Nanobody Substitutions Against a Lancelet Zinc-Binding Domain

The binder, a nanobody, covered a surface of helices, short strands and loops on the zinc-binding loop region of a homing endonuclease domain-containing protein from Branchiostoma floridae. All structures and changes in binding were computed predictions, unconfirmed by measurement.

Target sequence: MAAFYRQRPSNVQEASLRYRIVTKTFVSAEGCIIWKGARTRKGYGKMKVTSGGREETLSPHRLLYFLDSGLDNLDPTMQVSHLCHEKRCVNLAHLSLEQNVVNQQRKNCFAEKHCMGHPQHPDCIIIH

Starting nanobody sequence: QVQLQESGGGLVQAGGSLRLSCAASGSTFIIILADWDRQAPGKQRELVATIAVGGLTFYADSVKGRFTISRDNAKNTVYLQMNSLKPEDTAVYYCNAFVQFTEERNEDYWGQGTQVTVSS

Co-folded model of the target and the binder:
Amino acid sequence: MAAFYRQRPSNVQEASLRYRIVTKTFVSAEGCIIWKGARTRKGYGKMKVTSGGREETLSPHRLLYFLDSGLDNLDPTMQVSHLCHEKRCVNLAHLSLEQNVVNQQRKNCFAEKHCMGHPQHPDCIIIH
Amino acid sequence: QVQLQESGGGLVQAGGSLRLSCAASGSTFIIILADWDRQAPGKQRELVATIAVGGLTFYADSVKGRFTISRDNAKNTVYLQMNSLKPEDTAVYYCNAFVQFTEERNEDYWGQGTQVTVSS
Repeated sequence: MAAFYRQRPSNVQEASLRYRIVTKTFVSAEGCIIWKGARTRKGYGKMKVTSGGREETLSPHRLLYFLDSGLDNLDPTMQVSHLCHEKRCVNLAHLSLEQNVVNQQRKNCFAEKHCMGHPQHPDCIIIH
Repeated sequence: QVQLQESGGGLVQAGGSLRLSCAASGSTFIIILADWDRQAPGKQRELVATIAVGGLTFYADSVKGRFTISRDNAKNTVYLQMNSLKPEDTAVYYCNAFVQFTEERNEDYWGQGTQVTVSS
């Protein structure tokens, strides 16, 4: 997991990163905020971030979640899952910080086009 | 096309409050991101606050806890609530917006500015 998530960036860097993410998006008819930048082979967004002279490749949705959360660090074992099942989405209302097992359950919900429920975690947003 | 119209500036005593409005009018659009900037005489223009889609906000350190940026999507209007005003807040305040017309068409717009003067 990226070293960037071990501590919060400066206020100036945070503002710059938020701006970089948001201005490379569009709002879809379904209410997703869709990343238009580079993507991994698996279809997730990616972007390069330089901090402390070190360059890292980060996921825009995970980065934006971290910046908005106020957390001091982001646990590398946790997933930032897309409730909407749109890998490009960076809408915080469509994101959930959770364990991998919950994330895997959501894949079944997507395949069945029906949310089966996730104890103590938000329901999927079935819109695609 | 979009036009941005700022309003709500004026003269206020230190400790007072003002609410700036930035009304966006024109073709059908979505405001992706809006900024309030300010420029005092003899000083560089500085970012004051930002609001973006998804409810994301940012504030310059000099205004945190005193200023609140918000938006009303039904009115296509962005607000800056300025509380506990100081003489140092005296400046022309400018609204900027990054606007989406289609999934592939985004454009930047700027307002003309509104004067805020805070007297001691």

Numbering runs sequentially along each chain and follows no antibody scheme. Substitutions were made in the binder, and the residues they contacted belong to the target. Each candidate was compared with its parent, the best design up to that point.

Candidate 1. Val53 went to Ile, Leu56 to Tyr and Phe58 to Tyr in CDR2, and Asn106 to Phe in CDR3. Val53 had packed against target Ile33, Leu56 against Leu64, Asp68 and Leu92, and Phe58 against Asn11 and Ala15, while Asn106 grazed Thr25 and Lys36. The variant's predicted affinity sank far below the parent's. No reliable pose emerged, and no single substitution could be blamed.

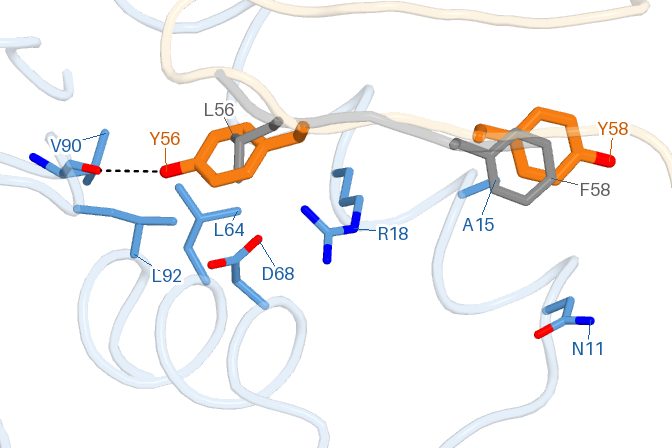
Leu56 to Tyr and Phe58 to Tyr near target Asn11, Ala15, Leu64 and Leu92, with old side chains gray, new ones orange and target residues blue. Here and below, any dashes link polar atoms that lie close in one sampled model; some don't hold up in repeat predictions, and the text doesn't count them.

Candidate 2. Gln100 in CDR3, which lay against target Phe26 and hydrogen-bonded to the Val27 backbone, became Ser. Under this substitution, predicted affinity moved sharply downward. The complex could not be modelled with confidence; serine was probably too short to supply either contact.

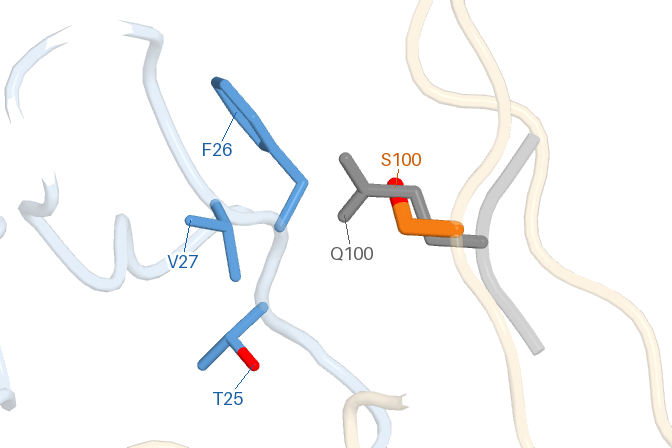
Gln100 to Ser beside target Thr25, Phe26 and Val27.

Candidate 3. Leu56, nestled against target Leu64, Asp68 and Leu92, became Lys. With Lys installed, the nanobody was predicted to be a far inferior binder. No dependable pose was found. Although Asp68 offered an opposite charge, placing a charged group beside two leucines was probably costly.

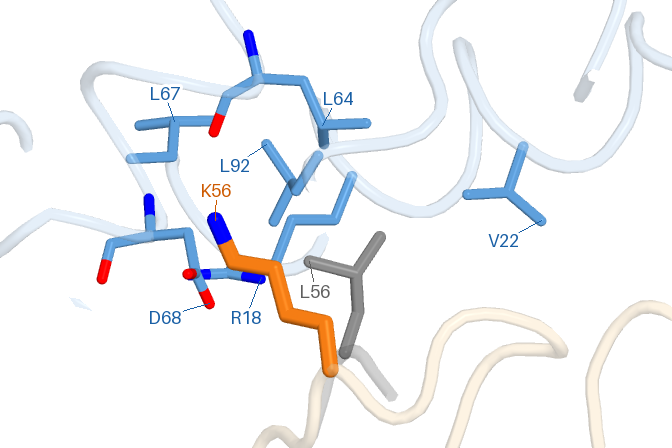
Leu56 to Lys, laid onto the parent's pose, near target Leu64, Asp68 and Leu92.

Candidate 4. Leu56 to Tyr was combined with Thr102 to Ser, Glu103 to Arg and Asn106 to Pro in CDR3. Leu56 had occupied the target's leucine patch, Thr102 had no steady partner, Glu103 rested on Phe26, and Asn106 brushed Thr25 and Lys36. Computed affinity fell far below the parent's, and the binding mode was unresolved. Tyr56, shared with candidate 1, was a suspect but was never tested alone.

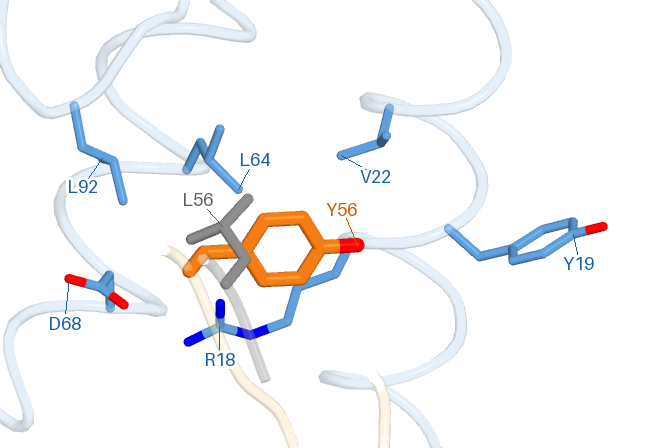
Leu56 to Tyr near target Arg18, Leu64, Asp68 and Leu92.

Candidate 5. Thr57 in CDR2, only glancing against target Arg18, became Gln. Under this substitution, predicted affinity hardly moved, and the parent was retained. Glutamine made the same faint contact, suggesting a position peripheral to the interface.

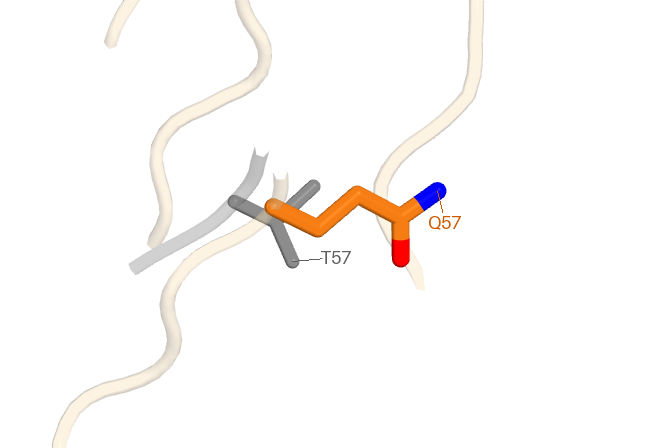
Thr57 to Gln, with no target residue close enough to draw.

Candidate 6. Asn106, at the fringe of target Thr25 and Lys36, became Gln. With Gln installed, the nanobody was predicted to be a superior binder and became the parent. Gln106 hydrogen-bonded to Lys36, probably because one extra methylene brought the amide within reach.

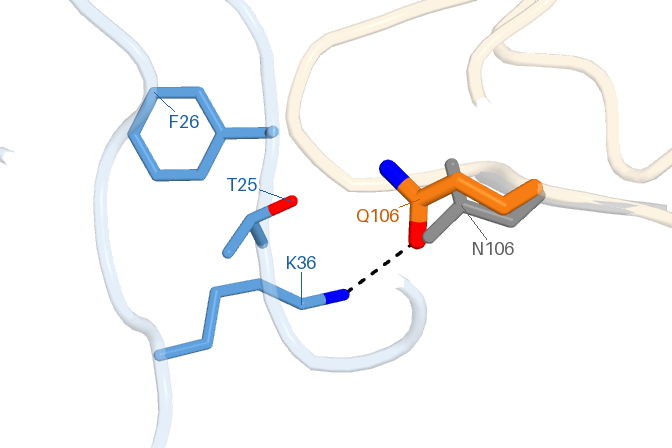
Asn106 to Gln near target Thr25, Phe26 and Lys36.

Candidate 7. Ala52 in CDR2, which sat against target Val22, became Leu. The variant's affinity was predicted to sink below the parent's. Leucine still touched Val22, but binder Ile32 no longer packed there, so the larger side chain may have crowded the site.

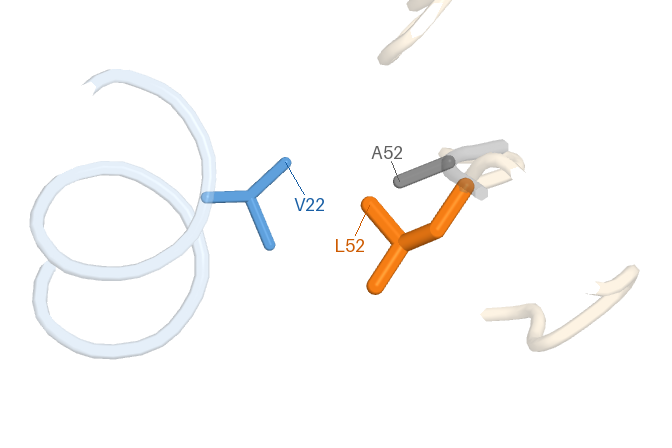
Ala52 to Leu beside target Val22.

Candidate 8. Leu56 went to Ser, Phe58 to Leu, Glu103 to Pro and Gln106 to Leu. The old residues had engaged, respectively, the target's leucine patch, Asn11 and Ala15, Phe26, and Lys36. Under these substitutions, computed affinity moved downward. Ser56 hydrogen-bonded to Arg18 and Asp68, Leu58 lay against Glu14, Ala15 and Arg18, and Pro103 kept Phe26 while its backbone bonded to Lys36. These gains perhaps failed to repay the lost packing at 56 and the hydrogen bond that Leu106 could not make.

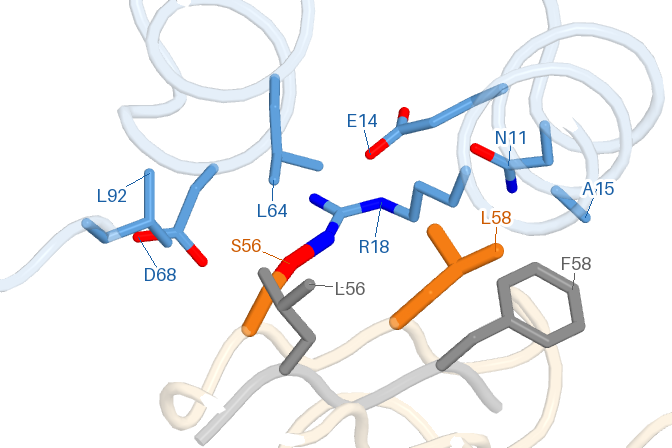
Leu56 to Ser and Phe58 to Leu near target Glu14, Ala15, Arg18 and Asp68.

Candidate 9. Ala52 went to Arg, Gly54 to Pro and Leu56 to Ile in CDR2, and Phe98 to Met in CDR3. Ala52 had touched target Val22, Gly54 skimmed Ile33, Asn91 and Leu92, Leu56 filled the leucine patch, and Phe98 lay on Thr23. With all four installed, the nanobody was predicted to be a much inferior binder. Arg52 formed a salt bridge with Asp68 but approached the like-charged Arg18. Pro54 met Ile33 and Met98 kept Thr23, while Ile56 largely withdrew from its patch. The pose shifted, parting binder Ile32 and Leu33 from Val22 and binder Phe58 from Asn11. Repulsion and poorer packing may both have contributed.

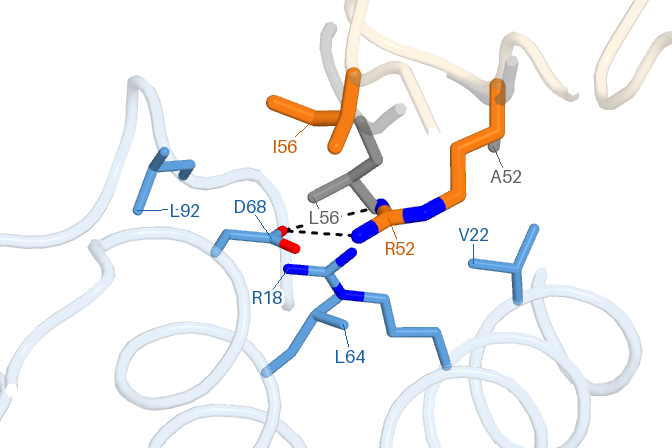
Ala52 to Arg and Leu56 to Ile near target Arg18, Val22, Asp68 and Leu92.

Candidate 10. Gly54, in faint contact with target Ile33, Asn91 and Leu92, became Tyr. The variant's predicted affinity dropped below the parent's. Tyrosine packed against Ile33, while binder Ile32 lost its packing on Val22. The loop may have needed glycine's small size or flexibility.

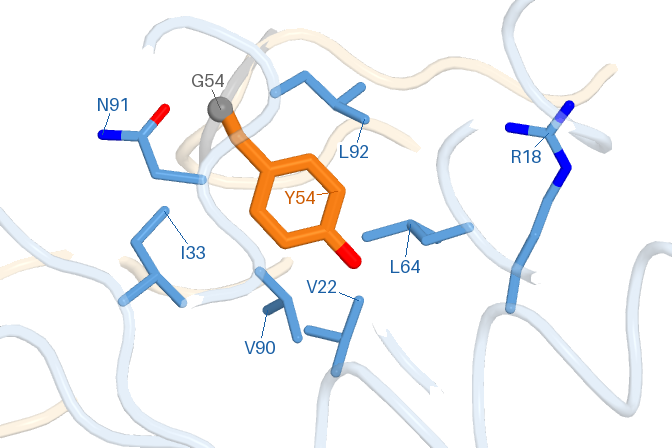
Gly54 to Tyr near target Ile33, Asn91 and Leu92.

Candidate 11. Phe98, resting on target Thr23, became Tyr. Under this substitution, predicted affinity moved upward, and the candidate became the parent. The ring stayed on Thr23, and the residue now hydrogen-bonded to the backbone of Thr23 and Thr25, presumably through its added hydroxyl. Binder Glu103 also gained a bond to the Ala29 backbone. Binder Ile32 again loosened from Val22, so that loss alone was not decisive.

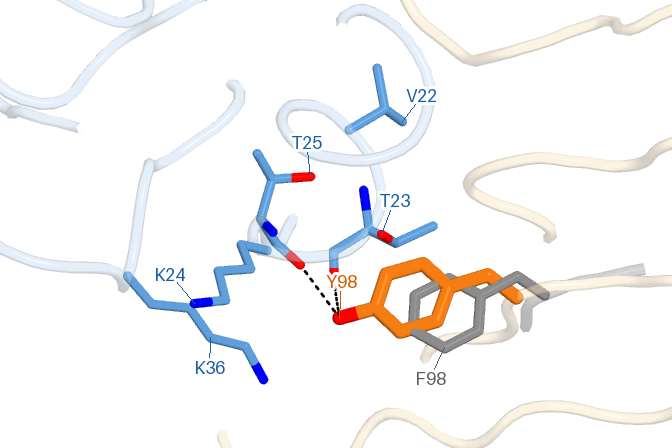
Phe98 to Tyr beside target Thr23, Lys24 and Thr25.

Candidate 12. Ile30 to Leu and Ile32 to Met in CDR1 accompanied Phe58 to Tyr and Tyr98 to Glu. Ile30 had grazed target Val27, and Ile32 had skimmed Val22 and Thr25 through Val27. Phe58 had covered Asn11, Ala15 and Arg18, and Tyr98 had held Thr23 and Thr25. With these installed, the nanobody was expected to be a far inferior binder. No trustworthy pose resulted. Removing the Tyr98 ring and hydroxyl was a plausible cause, though not an isolated one.

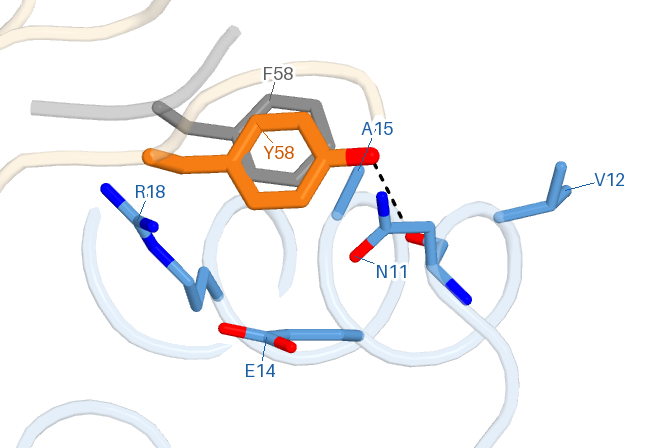
Phe58 to Tyr near target Asn11, Ala15 and Arg18.

Candidate 13. Ile32, lightly touching target Val22, Thr25, Phe26 and Val27, became His. The variant's predicted affinity sank far below the parent's. Histidine packed against Val22, Thr25 and Phe26, and hydrogen-bonded to Thr25 and the Val22 backbone. However, binder Tyr98 lost its bond to Thr25, and binder Glu103 its bond to Ala29. The new contacts apparently came at the expense of more valuable ones.

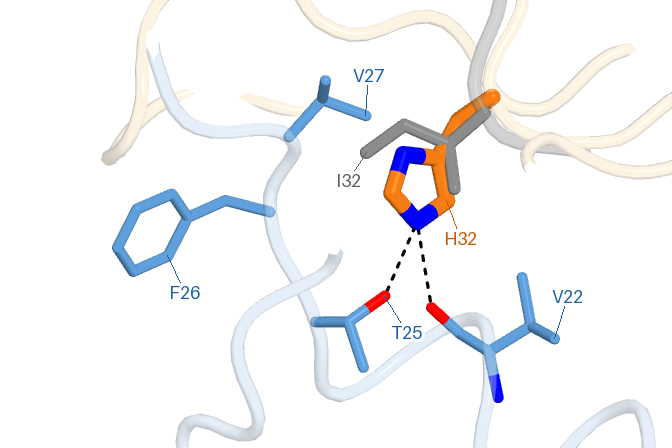
Ile32 to His among target Val22, Thr25, Phe26 and Val27.

Candidate 14. Binder Leu33 in CDR1, packed against target Tyr19 and Val22, became Met. Under this substitution, computed affinity moved upward, giving a new parent. Methionine kept both partners, while binder Phe58 gained Glu14 and the backbone of framework Asp61 bonded to target Asn11. The flexible, unbranched side chain may have let the binder settle closer along the helix.

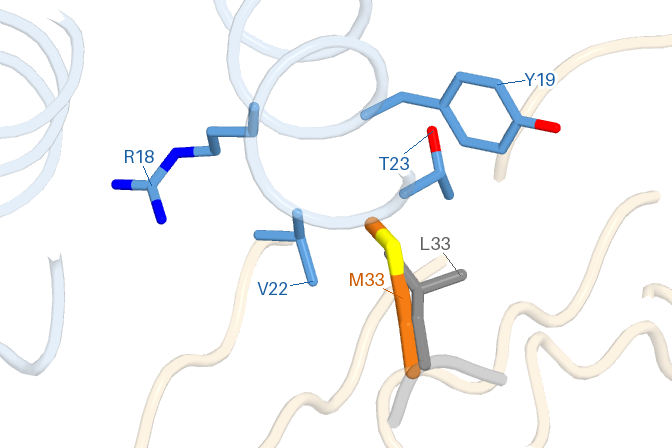
Leu33 to Met beside target Tyr19 and Val22.

Candidate 15. Tyr59 in CDR2, whose backbone hydrogen-bonded to target Asn11, became Phe. With Phe installed, the nanobody was predicted to be a roughly equivalent binder, and the parent was kept. The bond persisted, as befitted a contact that did not involve the hydroxyl.

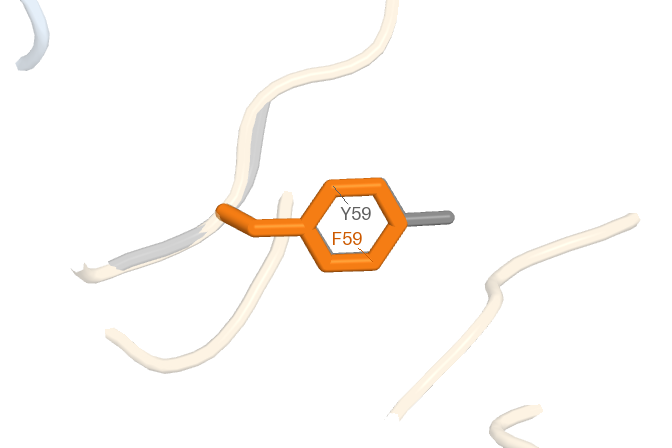
Tyr59 to Phe, with no target residue near enough to show.

Candidate 16. Gln106, hydrogen-bonded to target Lys36, became Glu. The variant's predicted affinity plunged far below the parent's, with no credible pose. The contacts did not explain this, since glutamate might have been expected to pair with the lysine.

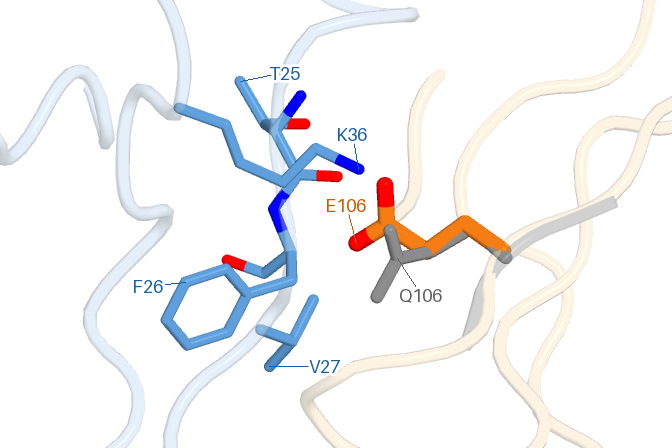
Gln106 to Glu, laid onto the parent's pose, near target Phe26 and Lys36.

Candidate 17. Asp35 went to Gly in CDR1, Thr57 to Ile and Tyr59 to Phe in CDR2, and Asp108 to Ser in CDR3. Both aspartates had grazed target Tyr19, Thr57 had brushed Arg18 and Asp68, and Tyr59 had bonded to Asn11 through its backbone. Under these substitutions, predicted affinity moved upward, and all four were kept. Gly35 had no steady partner, Ile57 and Ser108 remained marginal, and Phe59 retained the backbone bond. Elsewhere, binder Ile32 packed against Val27 and binder Tyr98 against Val22. Removing two carboxylates near Tyr19 may have eased the fit, but no one substitution could take the credit.

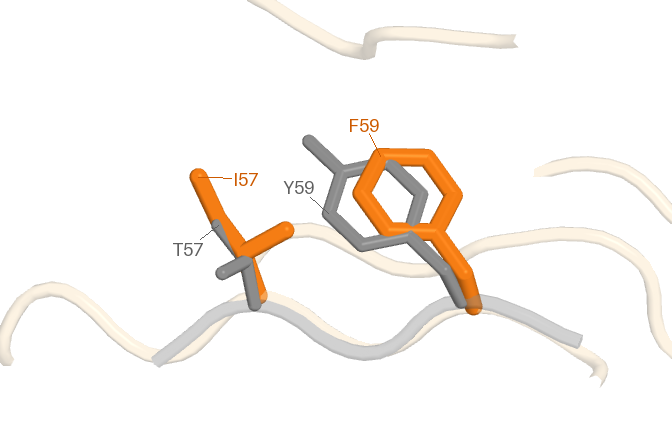
Tyr59 to Phe and Thr57 to Ile, with no target residue close enough to draw.

Candidate 17 was the best overall, with a confidently modelled interface and predicted binding far better than that of the starting design. It carried Leu33 to Met, Asp35 to Gly, Thr57 to Ile, Tyr59 to Phe, Phe98 to Tyr, Asn106 to Gln and Asp108 to Ser.

Final nanobody sequence: QVQLQESGGGLVQAGGSLRLSCAASGSTFIIIMAGWDRQAPGKQRELVATIAVGGLIFFADSVKGRFTISRDNAKNTVYLQMNSLKPEDTAVYYCNAYVQFTEERQESYWGQGTQVTVSS

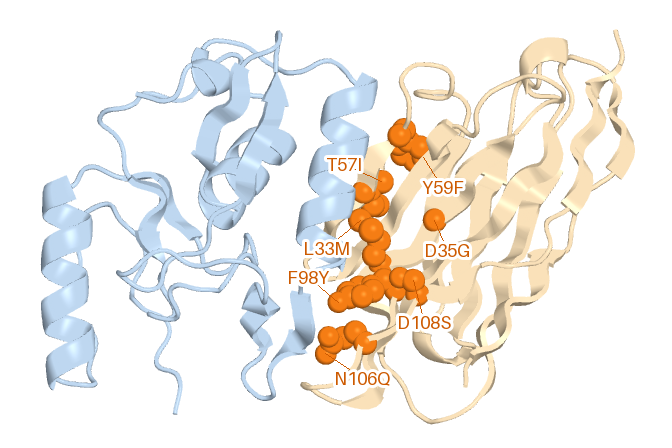
The final complex, with the target pale blue, the binder pale orange and side chains that differ from the start as orange spheres.

The predictions favored nonpolar packing on the target's helices: binder Met33 on Tyr19 and Val22, and Leu56 on Leu64, Asp68 and Leu92. Binder Phe58, never varied alone, covered the stretch from Asn11 to Arg18, with Asp61 and the backbone of residue 59 bonding to Asn11. Around the target's strand, the predictions favored CDR3 side chains able to both pack and hydrogen-bond: Tyr98 to the Thr23 and Thr25 backbone, Gln100 to the Val27 backbone, and neutral Gln106 to Lys36. Both glutamines and binder Glu103 packed against Phe26.

Binder positions 57 and 59 tolerated the replacements tried. The predictions disfavored bulk at 52 and 54, histidine at 32, a short side chain at 100, lysine at 56 and glutamate at 106, even where an opposite charge lay nearby on the target.